# Designing an antibody Fv against a Prevotella nucleotidyltransferase domain-containing protein

The target, whose residues carry no prefix: MEARLYGSEARGDARPDSDIDLLILVDQPTVTGKDEDAIFAPLYQLELQSGVIINPLIIPKSQWGANVSPFYINVENEGVVL

The starting Fv, with heavy (H:) and light (L:) chains each numbered sequentially: VH: QVQLKQSDAELVKPGASVKISCKASGYSFIYYPIHWVKQKPEQGLDWIGYIILLYGEIKYNEKFKDKVTLTADKSSSTASMHLNSLTSEDSAVYFCKRGNGFRLYWGQGTTLTVSS VL: DILMTQSHKFMSTSVGDRVSITCKASQDIDKVLAWYQQKPGRSPKVLIYSASLRYTGVPDRFTGSGSGTDFTLTISNVQSEDLTDYFCQQYVDLPLTFGVGTKLELK

Predicted structure:
Amino acid sequence: MEARLYGSEARGDARPDSDIDLLILVDQPTVTGKDEDAIFAPLYQLELQSGVIINPLIIPKSQWGANVSPFYINVENEGVVL
Amino acid sequence: QVQLKQSDAELVKPGASVKISCKASGYSFIYYPIHWVKQKPEQGLDWIGYIILLYGEIKYNEKFKDKVTLTADKSSSTASMHLNSLTSEDSAVYFCKRGNGFRLYWGQGTTLTVSS
Amino acid sequence: DILMTQSHKFMSTSVGDRVSITCKASQDIDKVLAWYQQKPGRSPKVLIYSASLRYTGVPDRFTGSGSGTDFTLTISNVQSEDLTDYFCQQYVDLPLTFGVGTKLELK
Repeated sequence: MEARLYGSEARGDARPDSDIDLLILVDQPTVTGKDEDAIFAPLYQLELQSGVIINPLIIPKSQWGANVSPFYINVENEGVVL
Repeated sequence: QVQLKQSDAELVKPGASVKISCKASGYSFIYYPIHWVKQKPEQGLDWIGYIILLYGEIKYNEKFKDKVTLTADKSSSTASMHLNSLTSEDSAVYFCKRGNGFRLYWGQGTTLTVSS
Repeated sequence: DILMTQSHKFMSTSVGDRVSITCKASQDIDKVLAWYQQKPGRSPKVLIYSASLRYTGVPDRFTGSGSGTDFTLTISNVQSEDLTDYFCQQYVDLPLTFGVGTKLELK
């Protein structure tokens, strides 16, 4: 499992109240509700404690890059592996 | 921000077909599934299925597989649900929603009335 | 299919009271359960996810508990705006399934 920042936080131009855009690449070919819950629950707690909005996106690693979109290109160019 | 805007209420006759649409905005459309849910007042909520363009996946509740066809159009960021051979049992409010992900977004609902 | 059962279709309460709404799954769903509130003519609003975790913006008078098959939504200090419908949903397996709901009414 791999995590990347993207958006303003990755570019270094985030305002103090900016959302955190987080891409989560998982190794399995599909993502179940249980898998999502295990990943999202700690992020919800972090959001509540910090007051910062977190926007996570979970994608199977095998599907990342299968469609070359403007979004894919932007994240590949500016994303920060955590 | 993220919005799901559904098409207007429909009044149709038995035996007809209808298309209910859900236009998404404010996020990268292909990366999130759009789910569809049927609500009848005294029967609660039924999950119909989802569609996700990223890997071209469509899943149906077996209960609806012969009634419903789900489609999505990347260029318009619009998911659509096609219901065929309408009967009074199809009269309900239909919702689209963006997945069971971190943030849950629901459309406003589309009321379908099937009346002879 | 995983059947979600809410044994009480209606419950009566008074403003300021404490009420508990129950939901039972036909098989073990761990904690993979959400609670929703729905007002007439409106879309459902999520209150609780992962059985006990409060969604952002939800007042702390709403609490969720349980795991496995037995789940409870508790509303302390009931407010007049809380007198509406509540239902549970499992999201562990497809098809996704919902309880039929419990309507909270003024006593």

All structures and binding outcomes here are computed predictions, not measurements.

## Round 1

Q: Is the interaction with the target likely to be reinforced by H:F102Y and L:V32F?

A: No, likely undermined, so the starting design remains the current lead. In CDR-H3, H:F102 nestles against F40, L43, Y44 and P56. Tyrosine hydrogen-bonds to E47 but gives up L43 and Y44. In CDR-L1, the larger L:F32 trades G33 for D37, and the nearby salt bridge from L:D30 to K34 disappears. Either change could be responsible.

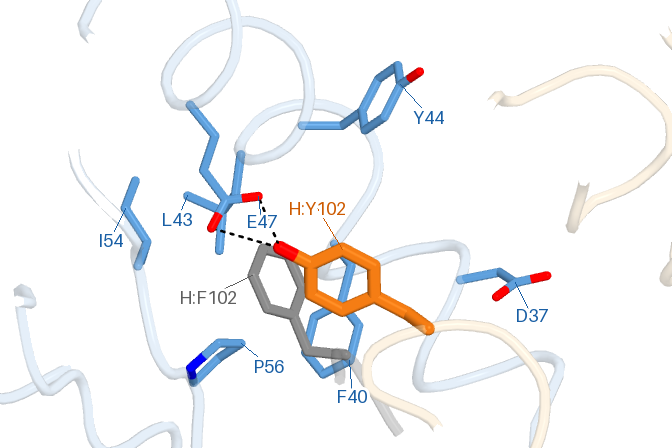
H:F102Y among F40, L43, Y44, E47 and P56, with the old side chain gray, the new one orange and target residues blue. The close-ups each come from a single predicted structure, whose polar contacts are dashed; the text counts only contacts that most of the models share.

## Round 2

Q: Would L:L53E with L:Y55W be a gain or a loss for predicted binding?

A: A loss, and both are dropped. In CDR-L2, L:L53 rests on A41, while L:Y55 only grazes Y44. The variant cannot be placed reliably on the target, so its contacts are unknown. A charge beside the nonpolar A41 may be unfavorable, or tryptophan may be too bulky.

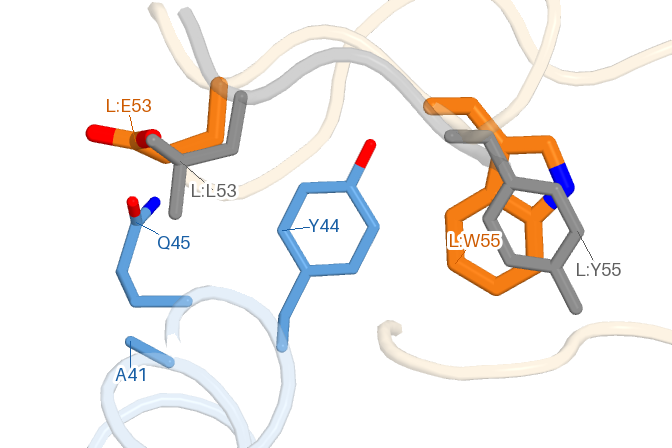
L:L53E and L:Y55W near A41, Y44 and Q45.

## Round 3

Q: Does H:G56D strengthen the binder's modelled hold on the target?

A: No, predicted binding stays roughly where it was, and the current lead stands. Neither glycine nor aspartate makes a lasting target contact from this CDR-H2 position, which may be why the added charge matters little.

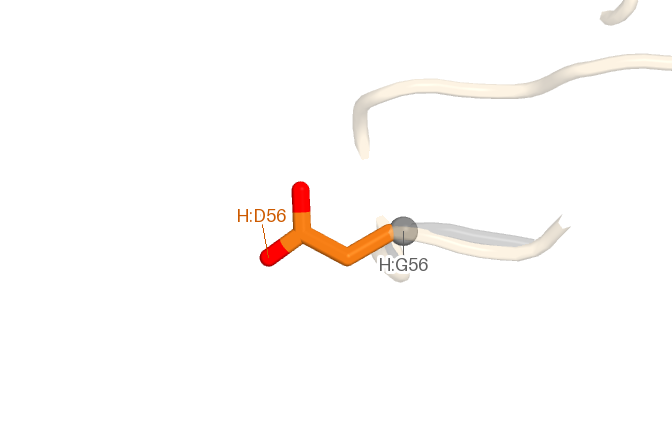
H:G56D, with no target residue close enough to draw.

## Round 4

Q: Is L:T56R likely to reinforce the interaction?

A: No, it is likely left as is, and the change is set aside. In CDR-L2, L:T56 hydrogen-bonds to E47. Arginine lies against E47 and I53 without forming the salt bridge its charge might suggest. Elsewhere, L:D30 and L:V32 lose touch with K34, so gains and losses may cancel.

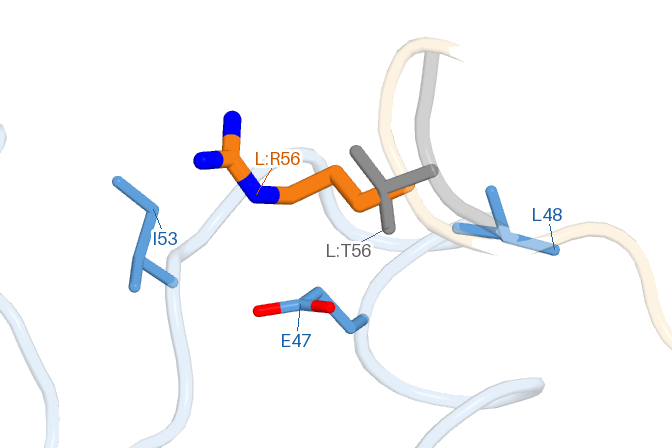
L:T56R beside E47, L48 and I53.

## Round 5

Q: Would H:G56D with L:V92G be a gain or a loss for binding?

A: A predicted gain, and both enter the current lead. H:D56 still has no stable partner. In CDR-L3, L:V92 brushes G33, whereas glycine lightly touches T32, G33 and K34. L:D93 replaces L:D30 as the salt-bridge partner of K34, and L:V32 reaches D37. Since H:G56D alone is neutral, L:V92G probably drives the gain, perhaps by letting the loop sit closer to the target.

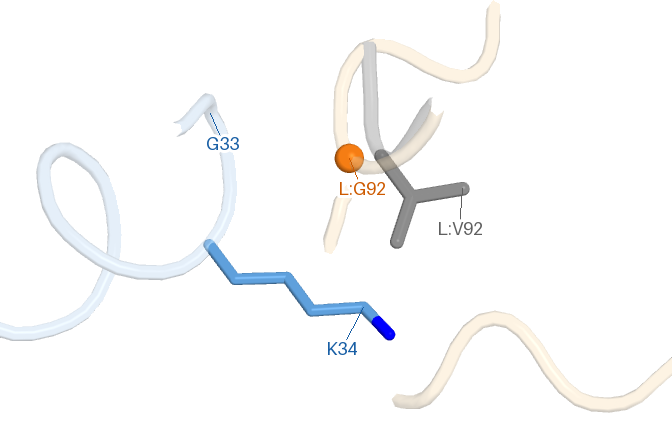
L:V92G next to G33 and K34.

## Round 6

Q: Do H:Y55K and L:Y91D strengthen how the binder holds onto the target?

A: No, predicted binding gets much weaker, and neither is kept. H:Y55 in CDR-H2 lies against P60 and Q63. L:Y91 in CDR-L3 touches G33 and D37 and hydrogen-bonds to the latter. No dependable pose emerges for the variant. Losing both rings plausibly costs packing, and L:D91 may repel D37, but these effects cannot be separated.

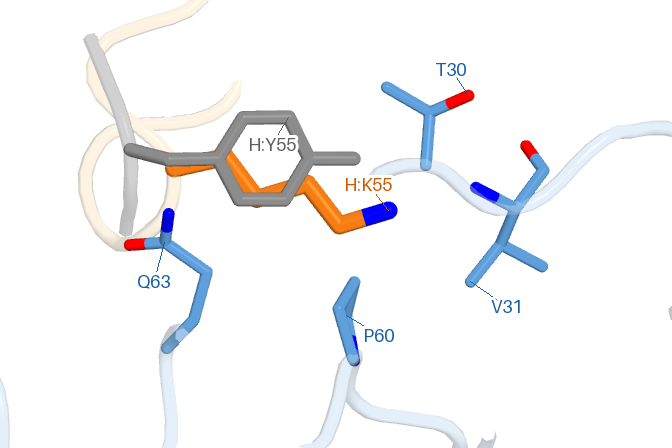
H:Y55K laid onto the earlier design's pose, with T30, V31, P60 and Q63.

## Round 7

Q: Is the interaction likely to be reinforced by H:G101L and L:L96Y?

A: Yes, likely reinforced, and both are carried forward. In CDR-H3, neither the current lead's H:G101 nor its replacement holds a steady contact. In CDR-L3, L:Y96 hydrogen-bonds to the backbone of G33, which a leucine side chain cannot do. The binder also shifts: H:Y55 meets I59, H:K59 meets T30 and H:F102 moves from P56 to E36, while H:Y31 leaves I59 and H:Y32 leaves L57. The new hydrogen bond is a plausible contributor, though neither change is tested alone.

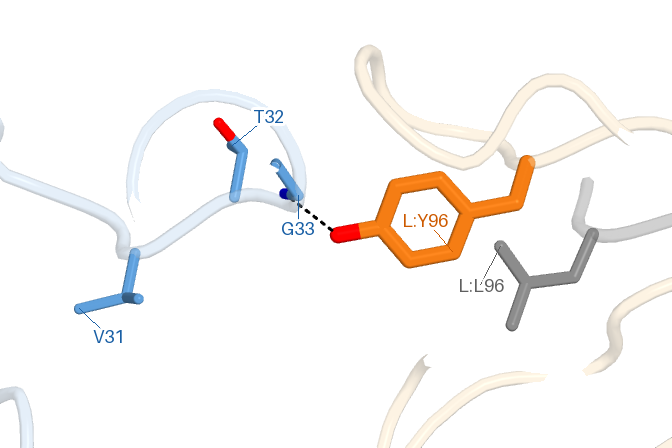
L:L96Y beside V31, T32 and G33.

## Round 8

Q: Would H:Y31N with L:Y91H be a gain or a loss for predicted binding?

A: Neither one, so the current lead keeps both tyrosines. In CDR-H1, H:Y31 contacts L57 and F71, and the smaller asparagine retains only L57. L:H91 stays against D37 without tyrosine's hydrogen bond, while L:Y96 settles onto G33. A different ring seems tolerable beside D37, at least in this pairing.

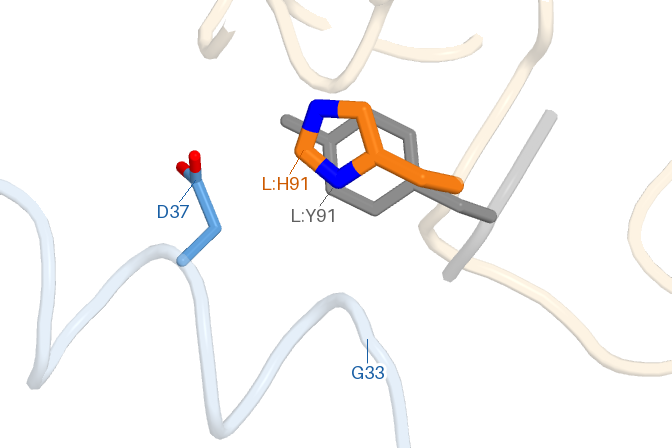
L:Y91H near G33 and D37.

## Round 9

Q: Do H:F102N and L:D93E tighten the binder's hold?

A: No, modelled binding gets weaker, and both are discarded. H:F102 now covers E36, D37 and F40, whereas asparagine touches only P56. In CDR-L3, L:E93 preserves the salt bridge to K34 but not the packing against it. Hydrogen bonds from H:N100 to E36 and from L:G92 to K34 also go, as does the contact of H:K59 with T30. Losing the broad aromatic surface is a plausible cause.

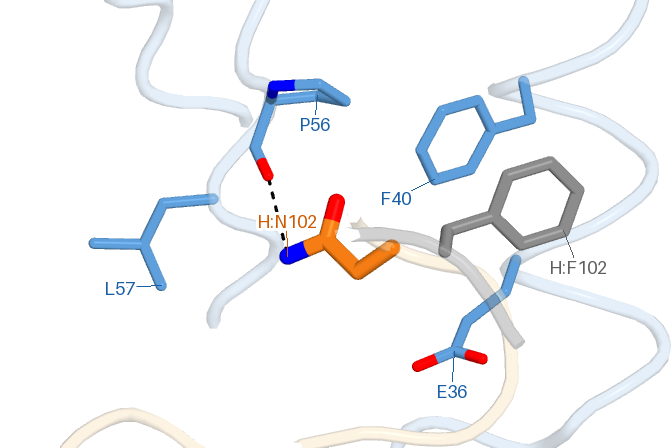
H:F102N with E36, F40, P56 and L57, the old binder laid onto the new pose.

## Round 10

Q: Are H:L54V and L:D93E likely to reinforce the interaction?

A: No, it is likely left as is, and neither is adopted. In CDR-H2, H:L54 reaches I59, while the shorter valine has no persistent contact. L:E93 again keeps the salt bridge to K34. Its apparent harmlessness here points toward H:F102N as the main liability in round 9.

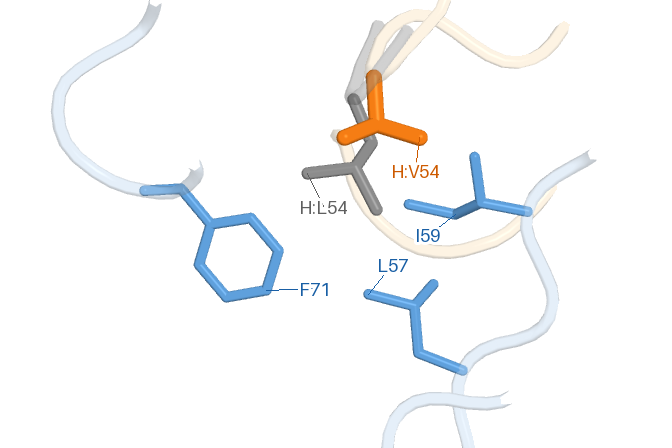
H:L54V near L57, I59 and F71.

## Round 11

Q: Would H:F102Y alone be a gain or a loss for binding?

A: Neither one is predicted, so phenylalanine stays. Tyrosine covers the same E36, D37 and F40 and adds a hydrogen bond to D37. L:Y91 gains a backbone hydrogen bond with G33, but L:G92 loses its own with K34, and L:D93 loses packing there. The hydroxyl seems tolerated without net benefit. Because the pose has moved since round 1, this does not settle the cause of that loss.

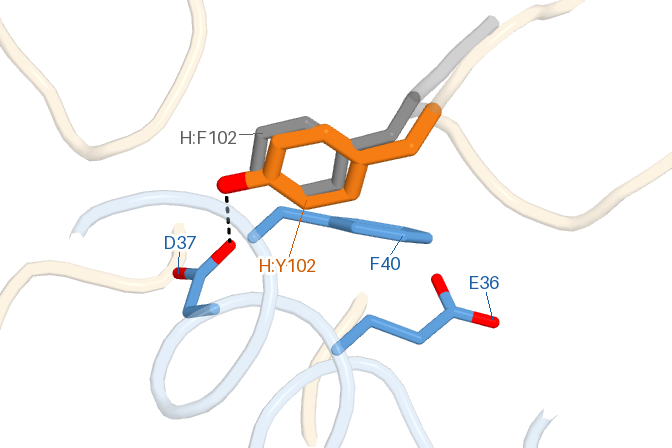
H:F102Y against E36, D37 and F40.

## Round 12

Q: Does H:I52T strengthen how the binder holds onto the target?

A: Yes, it strengthens predicted binding and joins the current lead. Neither isoleucine nor threonine consistently touches the target from this CDR-H2 position, so the contacts do not explain the result. An indirect effect of the smaller, more polar side chain on loop shape is possible.

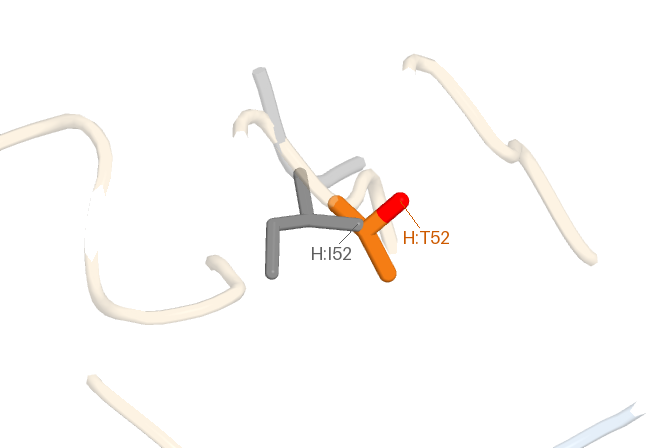
H:I52T, with no target residue within drawing range.

## Round 13

Q: Is the interaction likely to be reinforced by L:L53I and L:Y96H?

A: No, likely undermined severely, and the current lead stands. L:L53 now only skims Q45, and isoleucine is similarly peripheral beside A41 and Q45. L:H96 loses tyrosine's hydrogen bond to the G33 backbone. H:N100 trades its bond to E36 for contact with F40, H:K59 leaves T30, and framework residue L:Y49 leaves A41. Histidine's shorter reach is the more obvious suspect, though L:L53I may contribute.

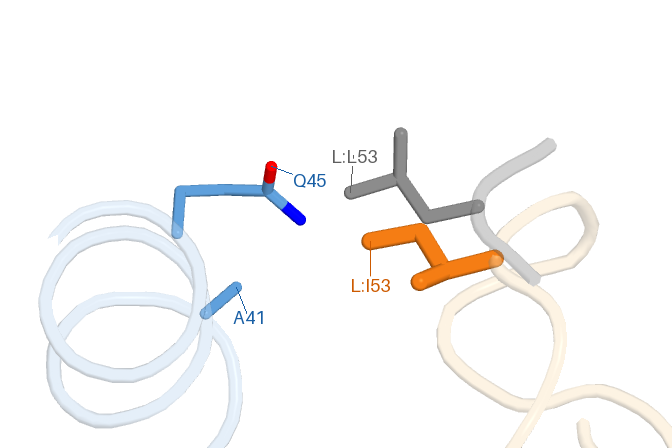
L:L53I near A41 and Q45.

## Round 14

Q: Would H:N100F be a gain or a loss for binding?

A: A predicted loss, so asparagine stays. In CDR-H3, H:N100 hydrogen-bonds to E36. Phenylalanine instead lies against E36 and F40, while H:F102 loses E36 and D37, and L:V32 slips from D37 to G33. New backbone hydrogen bonds, from H:L101 to E36 and L:Y91 to G33, apparently do not compensate. The added ring may compete with H:F102 for the same surface.

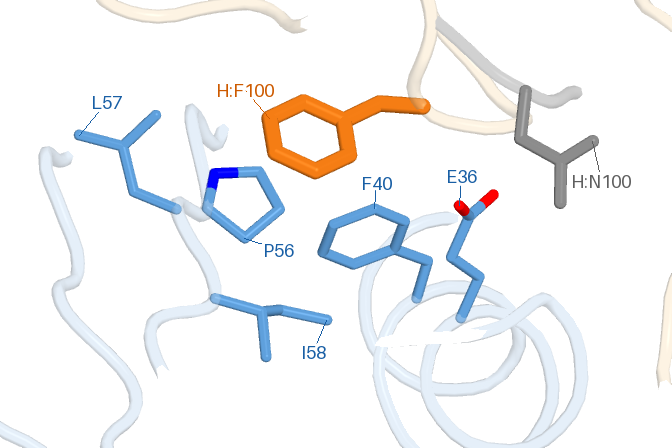
H:N100F with E36, F40, P56, L57 and I58, the old binder laid onto the new pose.

## Round 15

Q: Do H:R103S and L:G92I strengthen the binder's grip?

A: No, computed binding gets far weaker, and both are dropped. In CDR-H3, H:R103 forms a salt bridge with E47 and a hydrogen bond to the I54 backbone, and serine makes neither. L:G92 hydrogen-bonds through its backbone to T32, G33 and K34, whereas isoleucine merely leans on K34. The binder repositions, gaining CDR-H1 contacts with I59, N67 and F71 but losing CDR-H2 contacts with T30, L57 and I59. Each change removes polar anchoring, so either could explain the drop.

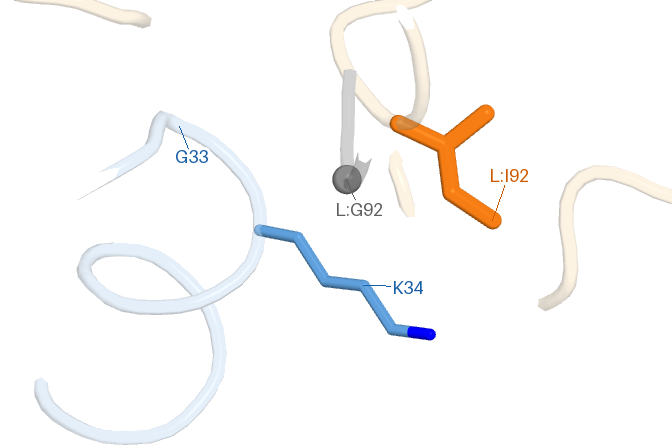
L:G92I beside G33 and K34.

## Round 16

Q: Is L:Y91E likely to reinforce the interaction?

A: No, it is likely undermined by a wide margin, and tyrosine stays. L:Y91 rests on D37 and hydrogen-bonds to it, while glutamate only brushes G33 and K34. The pose shifts, bringing H:Y31 onto I59 and W64 and again breaking CDR-H2 contacts with T30, L57 and I59. Ring loss and repulsion from D37 would fit this result, the aspartate in round 6 and the tolerated histidine in round 8.

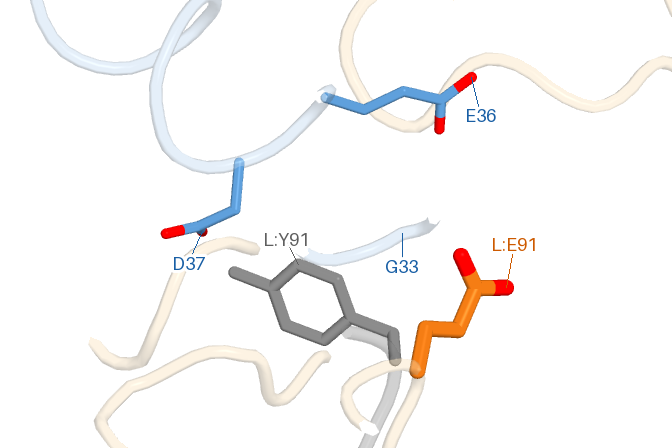
L:Y91E near G33, E36 and D37.

## The final design

The best design overall is the lead from round 12: VH: QVQLKQSDAELVKPGASVKISCKASGYSFIYYPIHWVKQKPEQGLDWIGYITLLYDEIKYNEKFKDKVTLTADKSSSTASMHLNSLTSEDSAVYFCKRGNLFRLYWGQGTTLTVSS VL: DILMTQSHKFMSTSVGDRVSITCKASQDIDKVLAWYQQKPGRSPKVLIYSASLRYTGVPDRFTGSGSGTDFTLTISNVQSEDLTDYFCQQYGDLPYTFGVGTKLELK

It carries H:I52T, H:G56D, H:G101L, L:V92G and L:L96Y. Its predicted binding is far better than the starting design's, with moderate confidence in the modelled interface.

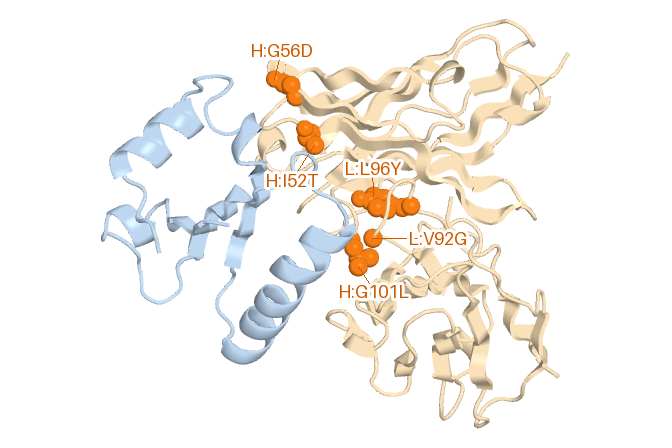
The final complex, with the target pale blue, the binder pale orange and side chains that differ from the start as orange spheres.

## What this target wants from a binder

Along T32, G33 and K34, the predictions favor a closely fitting CDR-L3. L:G92 offers backbone hydrogen bonds, acidic L:D93 pairs with K34, and L:Y96 is long enough to reach the G33 backbone.

Around acidic E36 and D37, they favor hydrogen-bond donors and rings. H:N100 bonds to E36, while L:S50, L:Y91 and the positive L:K31 engage D37. An aromatic side chain at H:102, either phenylalanine or tyrosine, covers this patch and neighboring F40.

Farther along, the long, positive H:R103 links E47 with the I54 backbone, and L:Y49 and L:T56 meet Y44. H:Y31, H:L54 and H:Y55 supply nonpolar surface for L57, I59, P60 and F71, although smaller residues seem tolerated at H:31 and H:54. Threonine is preferred to isoleucine at H:52 despite making no steady contact.

The predictions argue most directly against an acid at L:91 and phenylalanine at H:100. Paired changes also caution against shortening H:R103 or L:Y96, removing the ring of H:F102, and adding bulk at L:G92.